User: A valine sits among polar residues in a loop of my target, a DUF1697 domain-containing protein from Micrococcales. What suits the site around it?

Target: MTAYVALLFAVNVGGRSVPSTALRALSAELGFAGGRTVVNSGNLVVAAGSSGATSADDVGRLVRAGVAERFGVDATVAVLATERLAEVLEANPFTGTARETPARVQVLVGERDVDADGVARLAAEHAGPEEIAAAQGVLYVTYPDGIGRSRLTTTALARAAGTPVTGRNWNTVTRLLATAREVEAPGS

Starting nanobody: QVQLVESGGGLVQAGGSLRLSCAASERTFSDYNMGWFRQAPGKEREFVAAIGWIGDDTDYADSVKGRFTISRDNNKNTISLQMNSLKPEDTAVYYCAAFDADVMHYTESAVEHWGQGTQVTVSS

Computed backbone of the complex, before any changes:
Amino acid sequence: MTAYVALLFAVNVGGRSVPSTALRALSAELGFAGGRTVVNSGNLVVAAGSSGATSADDVGRLVRAGVAERFGVDATVAVLATERLAEVLEANPFTGTARETPARVQVLVGERDVDADGVARLAAEHAGPEEIAAAQGVLYVTYPDGIGRSRLTTTALARAAGTPVTGRNWNTVTRLLATAREVEAPGS
Amino acid sequence: QVQLVESGGGLVQAGGSLRLSCAASERTFSDYNMGWFRQAPGKEREFVAAIGWIGDDTDYADSVKGRFTISRDNNKNTISLQMNSLKPEDTAVYYCAAFDADVMHYTESAVEHWGQGTQVTVSS
């Protein structure tokens, strides 16, 4: 069976609380199977189960609606099937940083594919040490000097991408892919 | 719902050392990036150090780099800040902080949970 990774935008900041325990419980109420969360940044991994979902888009609509009903939070949700997430990780142009300092690589995902031309313009204009690239419809950013007080803002990245984006570091996306594969093959 | 409790503050002579500790509640401590901020009298609270949820990456303010070391023990749900070669300028209330595991910037506004603070005073 196919697993899906649902990435909630901008939760657990600014009074937009979606606790992981409650998010897992919600997934079961929606009819999903094997629901798991990864860390505290709004990451749900599910299989379709009895939910009626037949695509990533279906998962996103069901999760967004359920989160709004349960938590009063209208969160954008980006959803990647397991194979799509694997392709995103494979396409990362910053493999050295991902190997050496995985916490310093962010993968940023939108509801829609990012505007590769917009991202390329930002990358050319950016004066700081951060490296910026688009591939496979997503953004990759490195933070060679650490995540500290980097001057590269999420607002600037979203503007270049042409869509709101949510970021997950390399440790998180690696755990998400591993978790998705476990959900696809529970004790088989 | 994470509760953070600092300890280890006190009075120390310049050049001395202190080790701060922060204990987290029984919840999912390993889900958070953790860090320390400090606030000197009459100043804004400033970032000191942070450590990633796995413990694989650390970040330090320039003013403390090379003197302070942050570490974490996920089995005991604690983080520590070893502070060596202390200066009078390090005098402040030190706050334990919990962040989103995917935080992009270690700013005050990105902190989800704060500790109550512990006083560190460095005398000449």

Model: Structures and binding effects here are all computed, with none tested by experiment. Numbering runs sequentially along each chain, without an antibody scheme. Each mutant is compared with the parent, the best design so far.

User: The binder's Trp53, in CDR2, rests against target Val39, Asn171 and Arg175. After Trp53→Gln, does predicted binding go down?

Model: Yes, it drops sharply, and no reliable pose emerges. A flexible amide probably cannot replace the ring's broad cover over that valine and arginine.

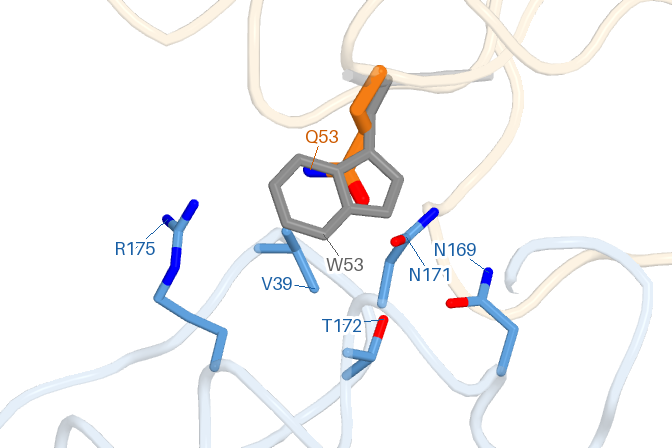
Trp53→Gln laid onto the parent's pose near target Val39, Asn171 and Arg175, with the old side chain gray, the new orange and the target blue. Throughout, dashed lines are the polar contacts of just the one model drawn; only those that persist from model to model count as bonds in the text.

User: CDR1's Asp31 touches target Val39. CDR3's His105 contacts target Ser150 and hydrogen-bonds to Leu152's backbone. Would Asp31→Ala with His105→Trp be a stronger or weaker candidate?

Model: Weaker, by prediction. Ala31 keeps its contact, while Trp105 meets target Gly148 and Thr153 and bonds to Ser150's backbone instead. Binder Asp59 gains a salt bridge, but Asp102 loses a hydrogen bond to target Asn169. The bulkier ring may displace the loop, though either mutation could be responsible.

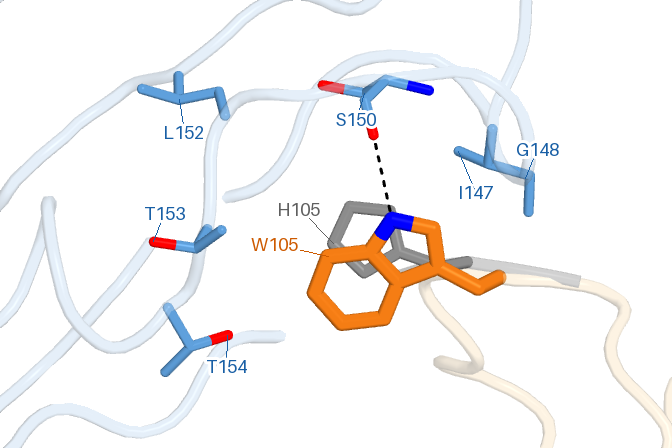
His105→Trp near target Gly148, Ser150, Leu152 and Thr153.

User: Trp53→Ser also replaces the ring lying on target Val39, Asn171 and Arg175. Would dropping it mean missing a better binder?

Model: No, predicted binding declines steeply, with no dependable pose. Serine is presumably too small to span that surface.

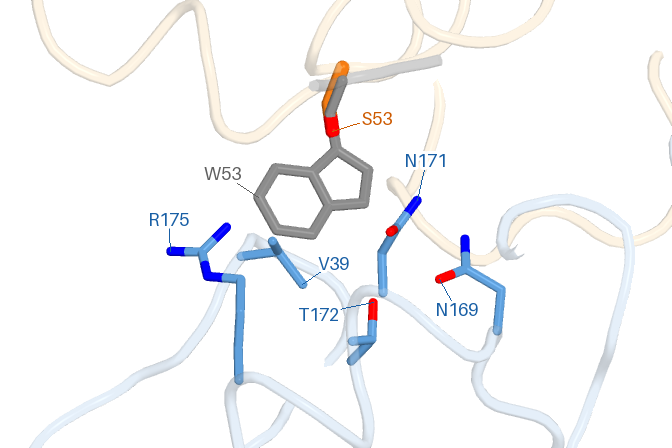
Trp53→Ser near target Val39, Asn171 and Arg175.

User: CDR3's Val103 only grazes target Gln106 and Ile147. Is Val103→Asn an upgrade?

Model: Yes, a predicted upgrade, so it becomes the parent. Asn103 merely brushes target Gln106 and Thr166 through Arg168, which explains little. The benefit may be indirect: binder Asp31 gains a backbone hydrogen bond with target Asn40, and Asp59 trades its bond to target Gly148 for a salt bridge with Arg149.

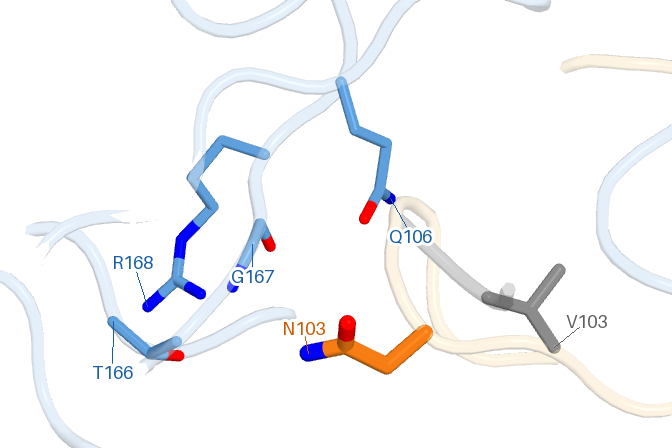
Val103→Asn near target Gln106, Thr166, Gly167 and Arg168.

User: Trp53 still covers its patch, and CDR3's Glu112 touches target Asn12 and hydrogen-bonds to Asn40. Any binding penalty from Trp53→Tyr with Glu112→Leu?

Model: None; the prediction is a bonus, and both carry forward. Tyr53 stays on target Val39 and Arg175 and adds hydrogen bonds to Thr172's side chain and backbone. Leu112 keeps only the Asn12 contact. In the framework, Asp62 forms a salt bridge with target Arg149, although Lys65 brings a like charge close. An aromatic ring bearing a hydroxyl plausibly suits this partly polar patch, but the mutations share the credit.

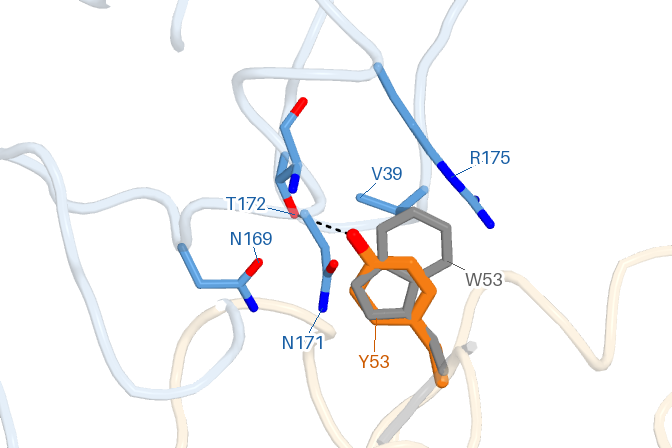
Trp53→Tyr near target Val39, Thr172 and Arg175.

User: CDR2's Ile54 leans on target Asn171. How does Ile54→Val rank against the parent?

Model: They look equivalent in predicted binding, so the parent stays. Valine still reaches Asn171, suggesting the extra carbon contributes little.

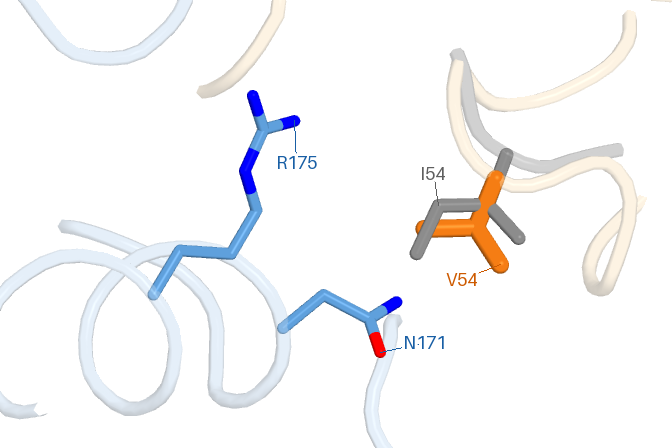
Ile54→Val near target Asn171 and Arg175.

User: In this parent, neither Asn103 nor Ala110 of CDR3 touches the target consistently. After Asn103→Val with Ala110→Asn, does binding go down?

Model: No, it is predicted to stay level, and neither is kept. Val103 skims target Gln106 and Ile147, while Asn110 makes no lasting contact. Binder Tyr106 regains contact with target Ile147, and Asp59 swaps target Arg149 for Gly148 again. Such exchanges may roughly cancel.

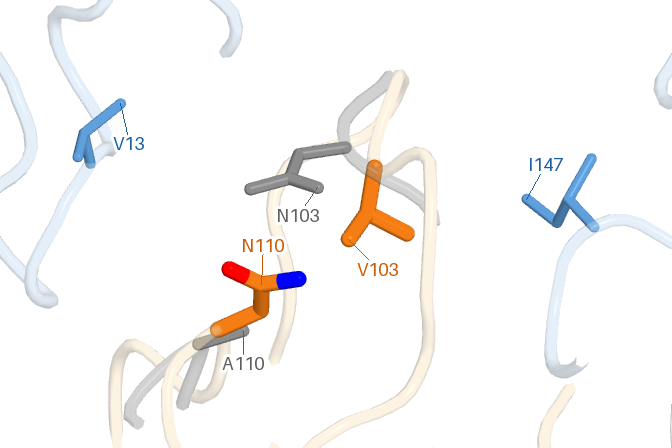
Asn103→Val and Ala110→Asn with target Val13 and Ile147.

User: CDR3's Met104 lies against target Ile147, while Asn103 has no stable partner. Would Asn103→Val with Met104→Val be stronger or weaker?

Model: Stronger, the models suggest, making this the parent. Val104 settles against target Gln106 and Tyr143, with Val103 again peripheral. Binder Ala101 and His105 gain hydrogen bonds involving target Asn169 and Ser150. A compact, branched side chain may seat the loop better. The previous mutant's level result points toward Val104, although it never appears alone.

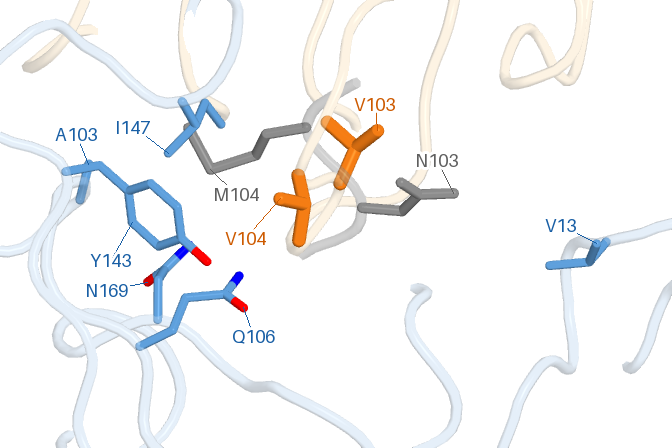
Met104→Val and Asn103→Val near target Gln106, Tyr143 and Ile147.

User: Ile54 touches target Asn171, and CDR3's Asp102 hydrogen-bonds to target Ser41, Gln106, Asn169 and Thr172. Would skipping Ile54→Ser with Asp102→Tyr mean missing a better binder?

Model: No, modelled binding falls heavily, and the pose becomes uncertain. A bulky ring probably cannot reproduce the small carboxylate's hydrogen bonds, though Ser54 may contribute too.

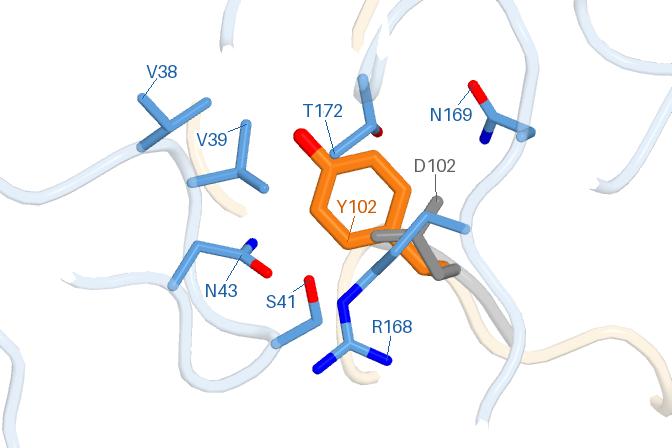
Asp102→Tyr laid onto the parent's pose near target Ser41, Arg168, Asn169 and Thr172.

User: In CDR3, Phe99's backbone hydrogen-bonds to target Asn40, and Tyr106 rests on target Ile147. Is Phe99→Lys with Tyr106→Val an upgrade?

Model: No, a predicted downgrade. Lys99 preserves the backbone bond, but Val106 meets target Gly148 instead of Ile147. Binder Asp59 and His105 lose bonds to the backbone of target Gly148 and Leu152. Reduced hydrophobic cover could explain it, as could the new charge.

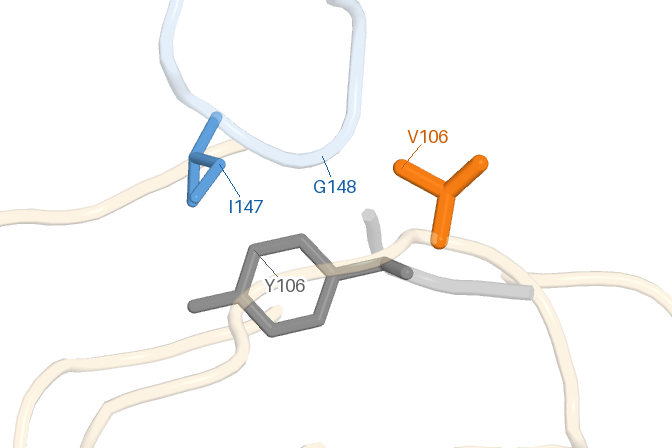
Tyr106→Val near target Ile147 and Gly148.

User: CDR1's Tyr32 lies against target Asn40, and CDR2's Asp56 hydrogen-bonds to target Asn171. Any penalty from Tyr32→Asp with Asp56→Ser?

Model: Yes, a predicted penalty. Asp32 hydrogen-bonds to Asn40, but Ser56 has no regular partner, and binder Asp57 stops packing against target Arg104. The new bond apparently fails to repay the combined losses.

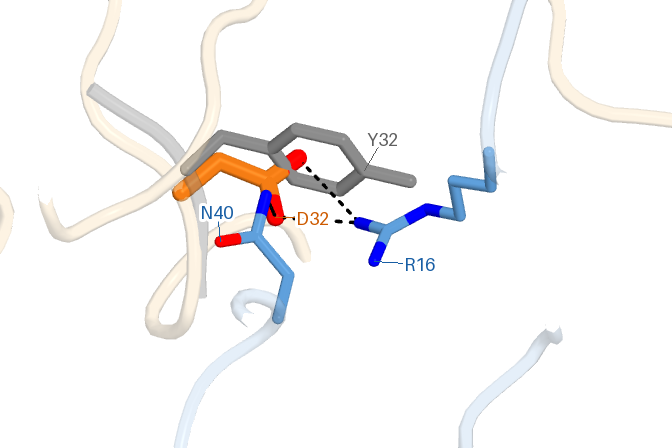
Tyr32→Asp near target Arg16 and Asn40.

User: The binder's Val104 contacts target Gln106 and Tyr143. How does Val104→Ile rank against the parent?

Model: Neither leads in the predictions, so valine stays. Ile104 keeps Gln106 but loses Tyr143, and binder His105 loses its bond to target Leu152. Either branched side chain seems acceptable, and those two contacts may be dispensable.

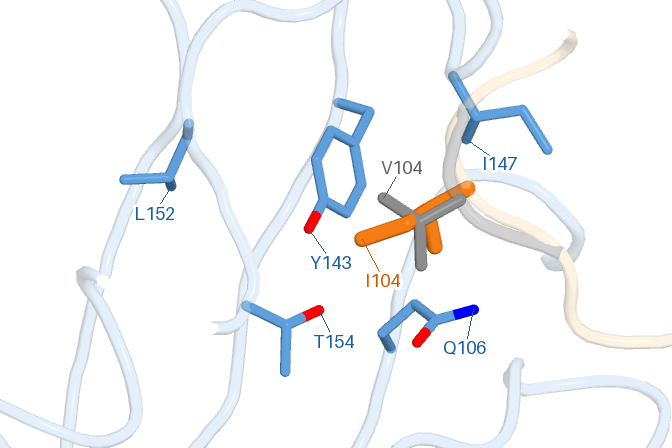
Val104→Ile near target Gln106, Tyr143 and Leu152.

User: CDR2's Asp57 touches target Ala103 and forms a salt bridge with Arg104, while binder Asp102 holds its hydrogen-bond network. After Asp57→Tyr with Asp102→Leu, does binding go down?

Model: Yes, the predicted fall is large, with no trustworthy pose. Leucine is near aspartate's size, but its side chain cannot hydrogen-bond, and tyrosine cannot form the salt bridge. Either loss could be decisive.

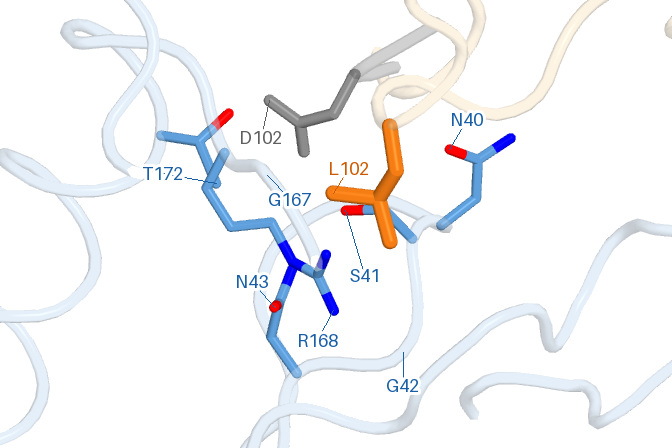
Asp102→Leu laid onto the parent's pose near target Ser41, Arg168 and Thr172.

User: The binder's Asp31 touches target Val39, and its Leu112 touches target Asn12. Would Asp31→Ile with Leu112→Tyr be stronger or weaker?

Model: Weaker, according to the models. Ile31 reaches target Val39 and Asn40, and Tyr112 hydrogen-bonds to target Asn12 and Ser17. However, binder Asp100 loses its own bond to Asn12. Tyrosine may compete for that partner, but the contacts don't settle the cause.

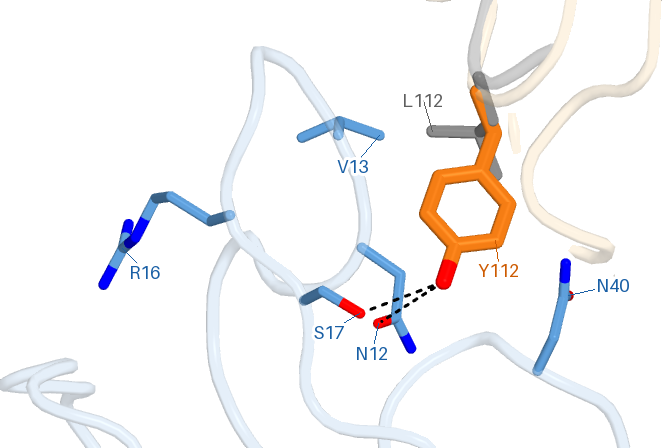
Leu112→Tyr near target Asn12, Ser17 and Asn40.

User: The binder's Tyr53 covers target Val39 and Arg175 and bonds to Thr172. Would dropping Tyr53→Pro mean missing a better binder?

Model: No, predicted binding is far weaker. Pro53 makes no sustained contact and the pose moves, separating binder Tyr32 from target Asn40, and binder Ile54 and Asp56 from target Asn171. Proline lacks the aromatic surface and may also distort CDR2.

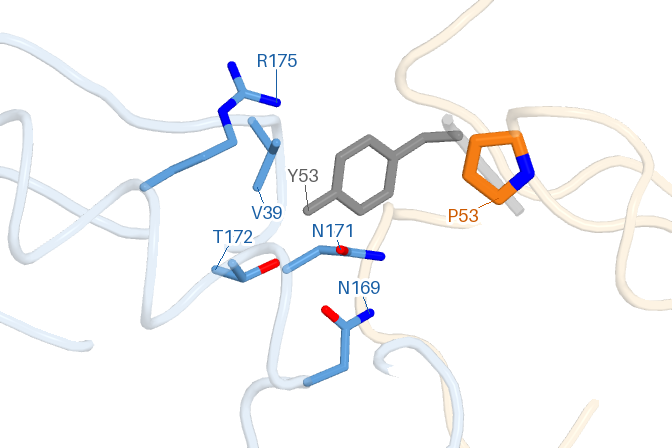
Tyr53→Pro near target Val39, Asn171, Thr172 and Arg175.

User: Which design comes out best, and what does this target want?

Model: The design carrying Trp53→Tyr, Met104→Val and Glu112→Leu, with Val103 restored, is predicted to bind far better than the start, through a confidently modelled interface.

Its sequence: QVQLVESGGGLVQAGGSLRLSCAASERTFSDYNMGWFRQAPGKEREFVAAIGYIGDDTDYADSVKGRFTISRDNNKNTISLQMNSLKPEDTAVYYCAAFDADVVHYTESAVLHWGQGTQVTVSS

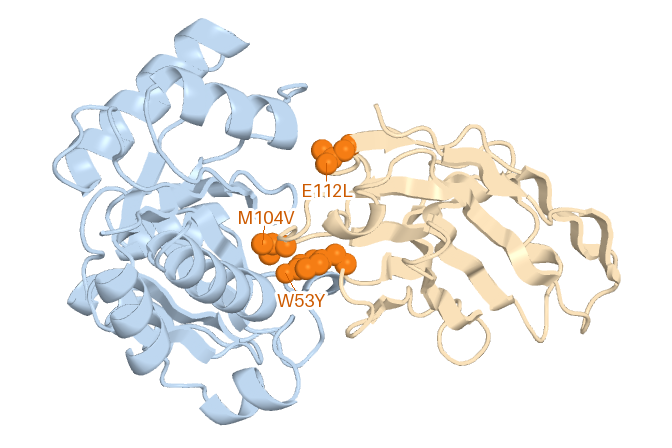
The final complex, target pale blue and binder pale orange, with side chains that differ from the start as orange spheres.

The predictions favor an aromatic at binder position 53, covering target Val39 and Arg175, with tyrosine also bonding to Thr172. They favor Asp102 among target Ser41, Asn169 and Thr172, and valine or isoleucine at 104 against target Gln106. Position 54 accepts either of those branched residues too.

Paired mutations give less certain support for keeping binder Tyr32 on target Asn40, Asp56 on Asn171, Asp57 on Arg104, His105 by Ser150 and Tyr106 on Ile147, and for Leu112 beside Asn12. Avoid glutamine, serine or proline at 53, and probably hydrophobic replacements at 102 or new contacts that displace existing hydrogen bonds.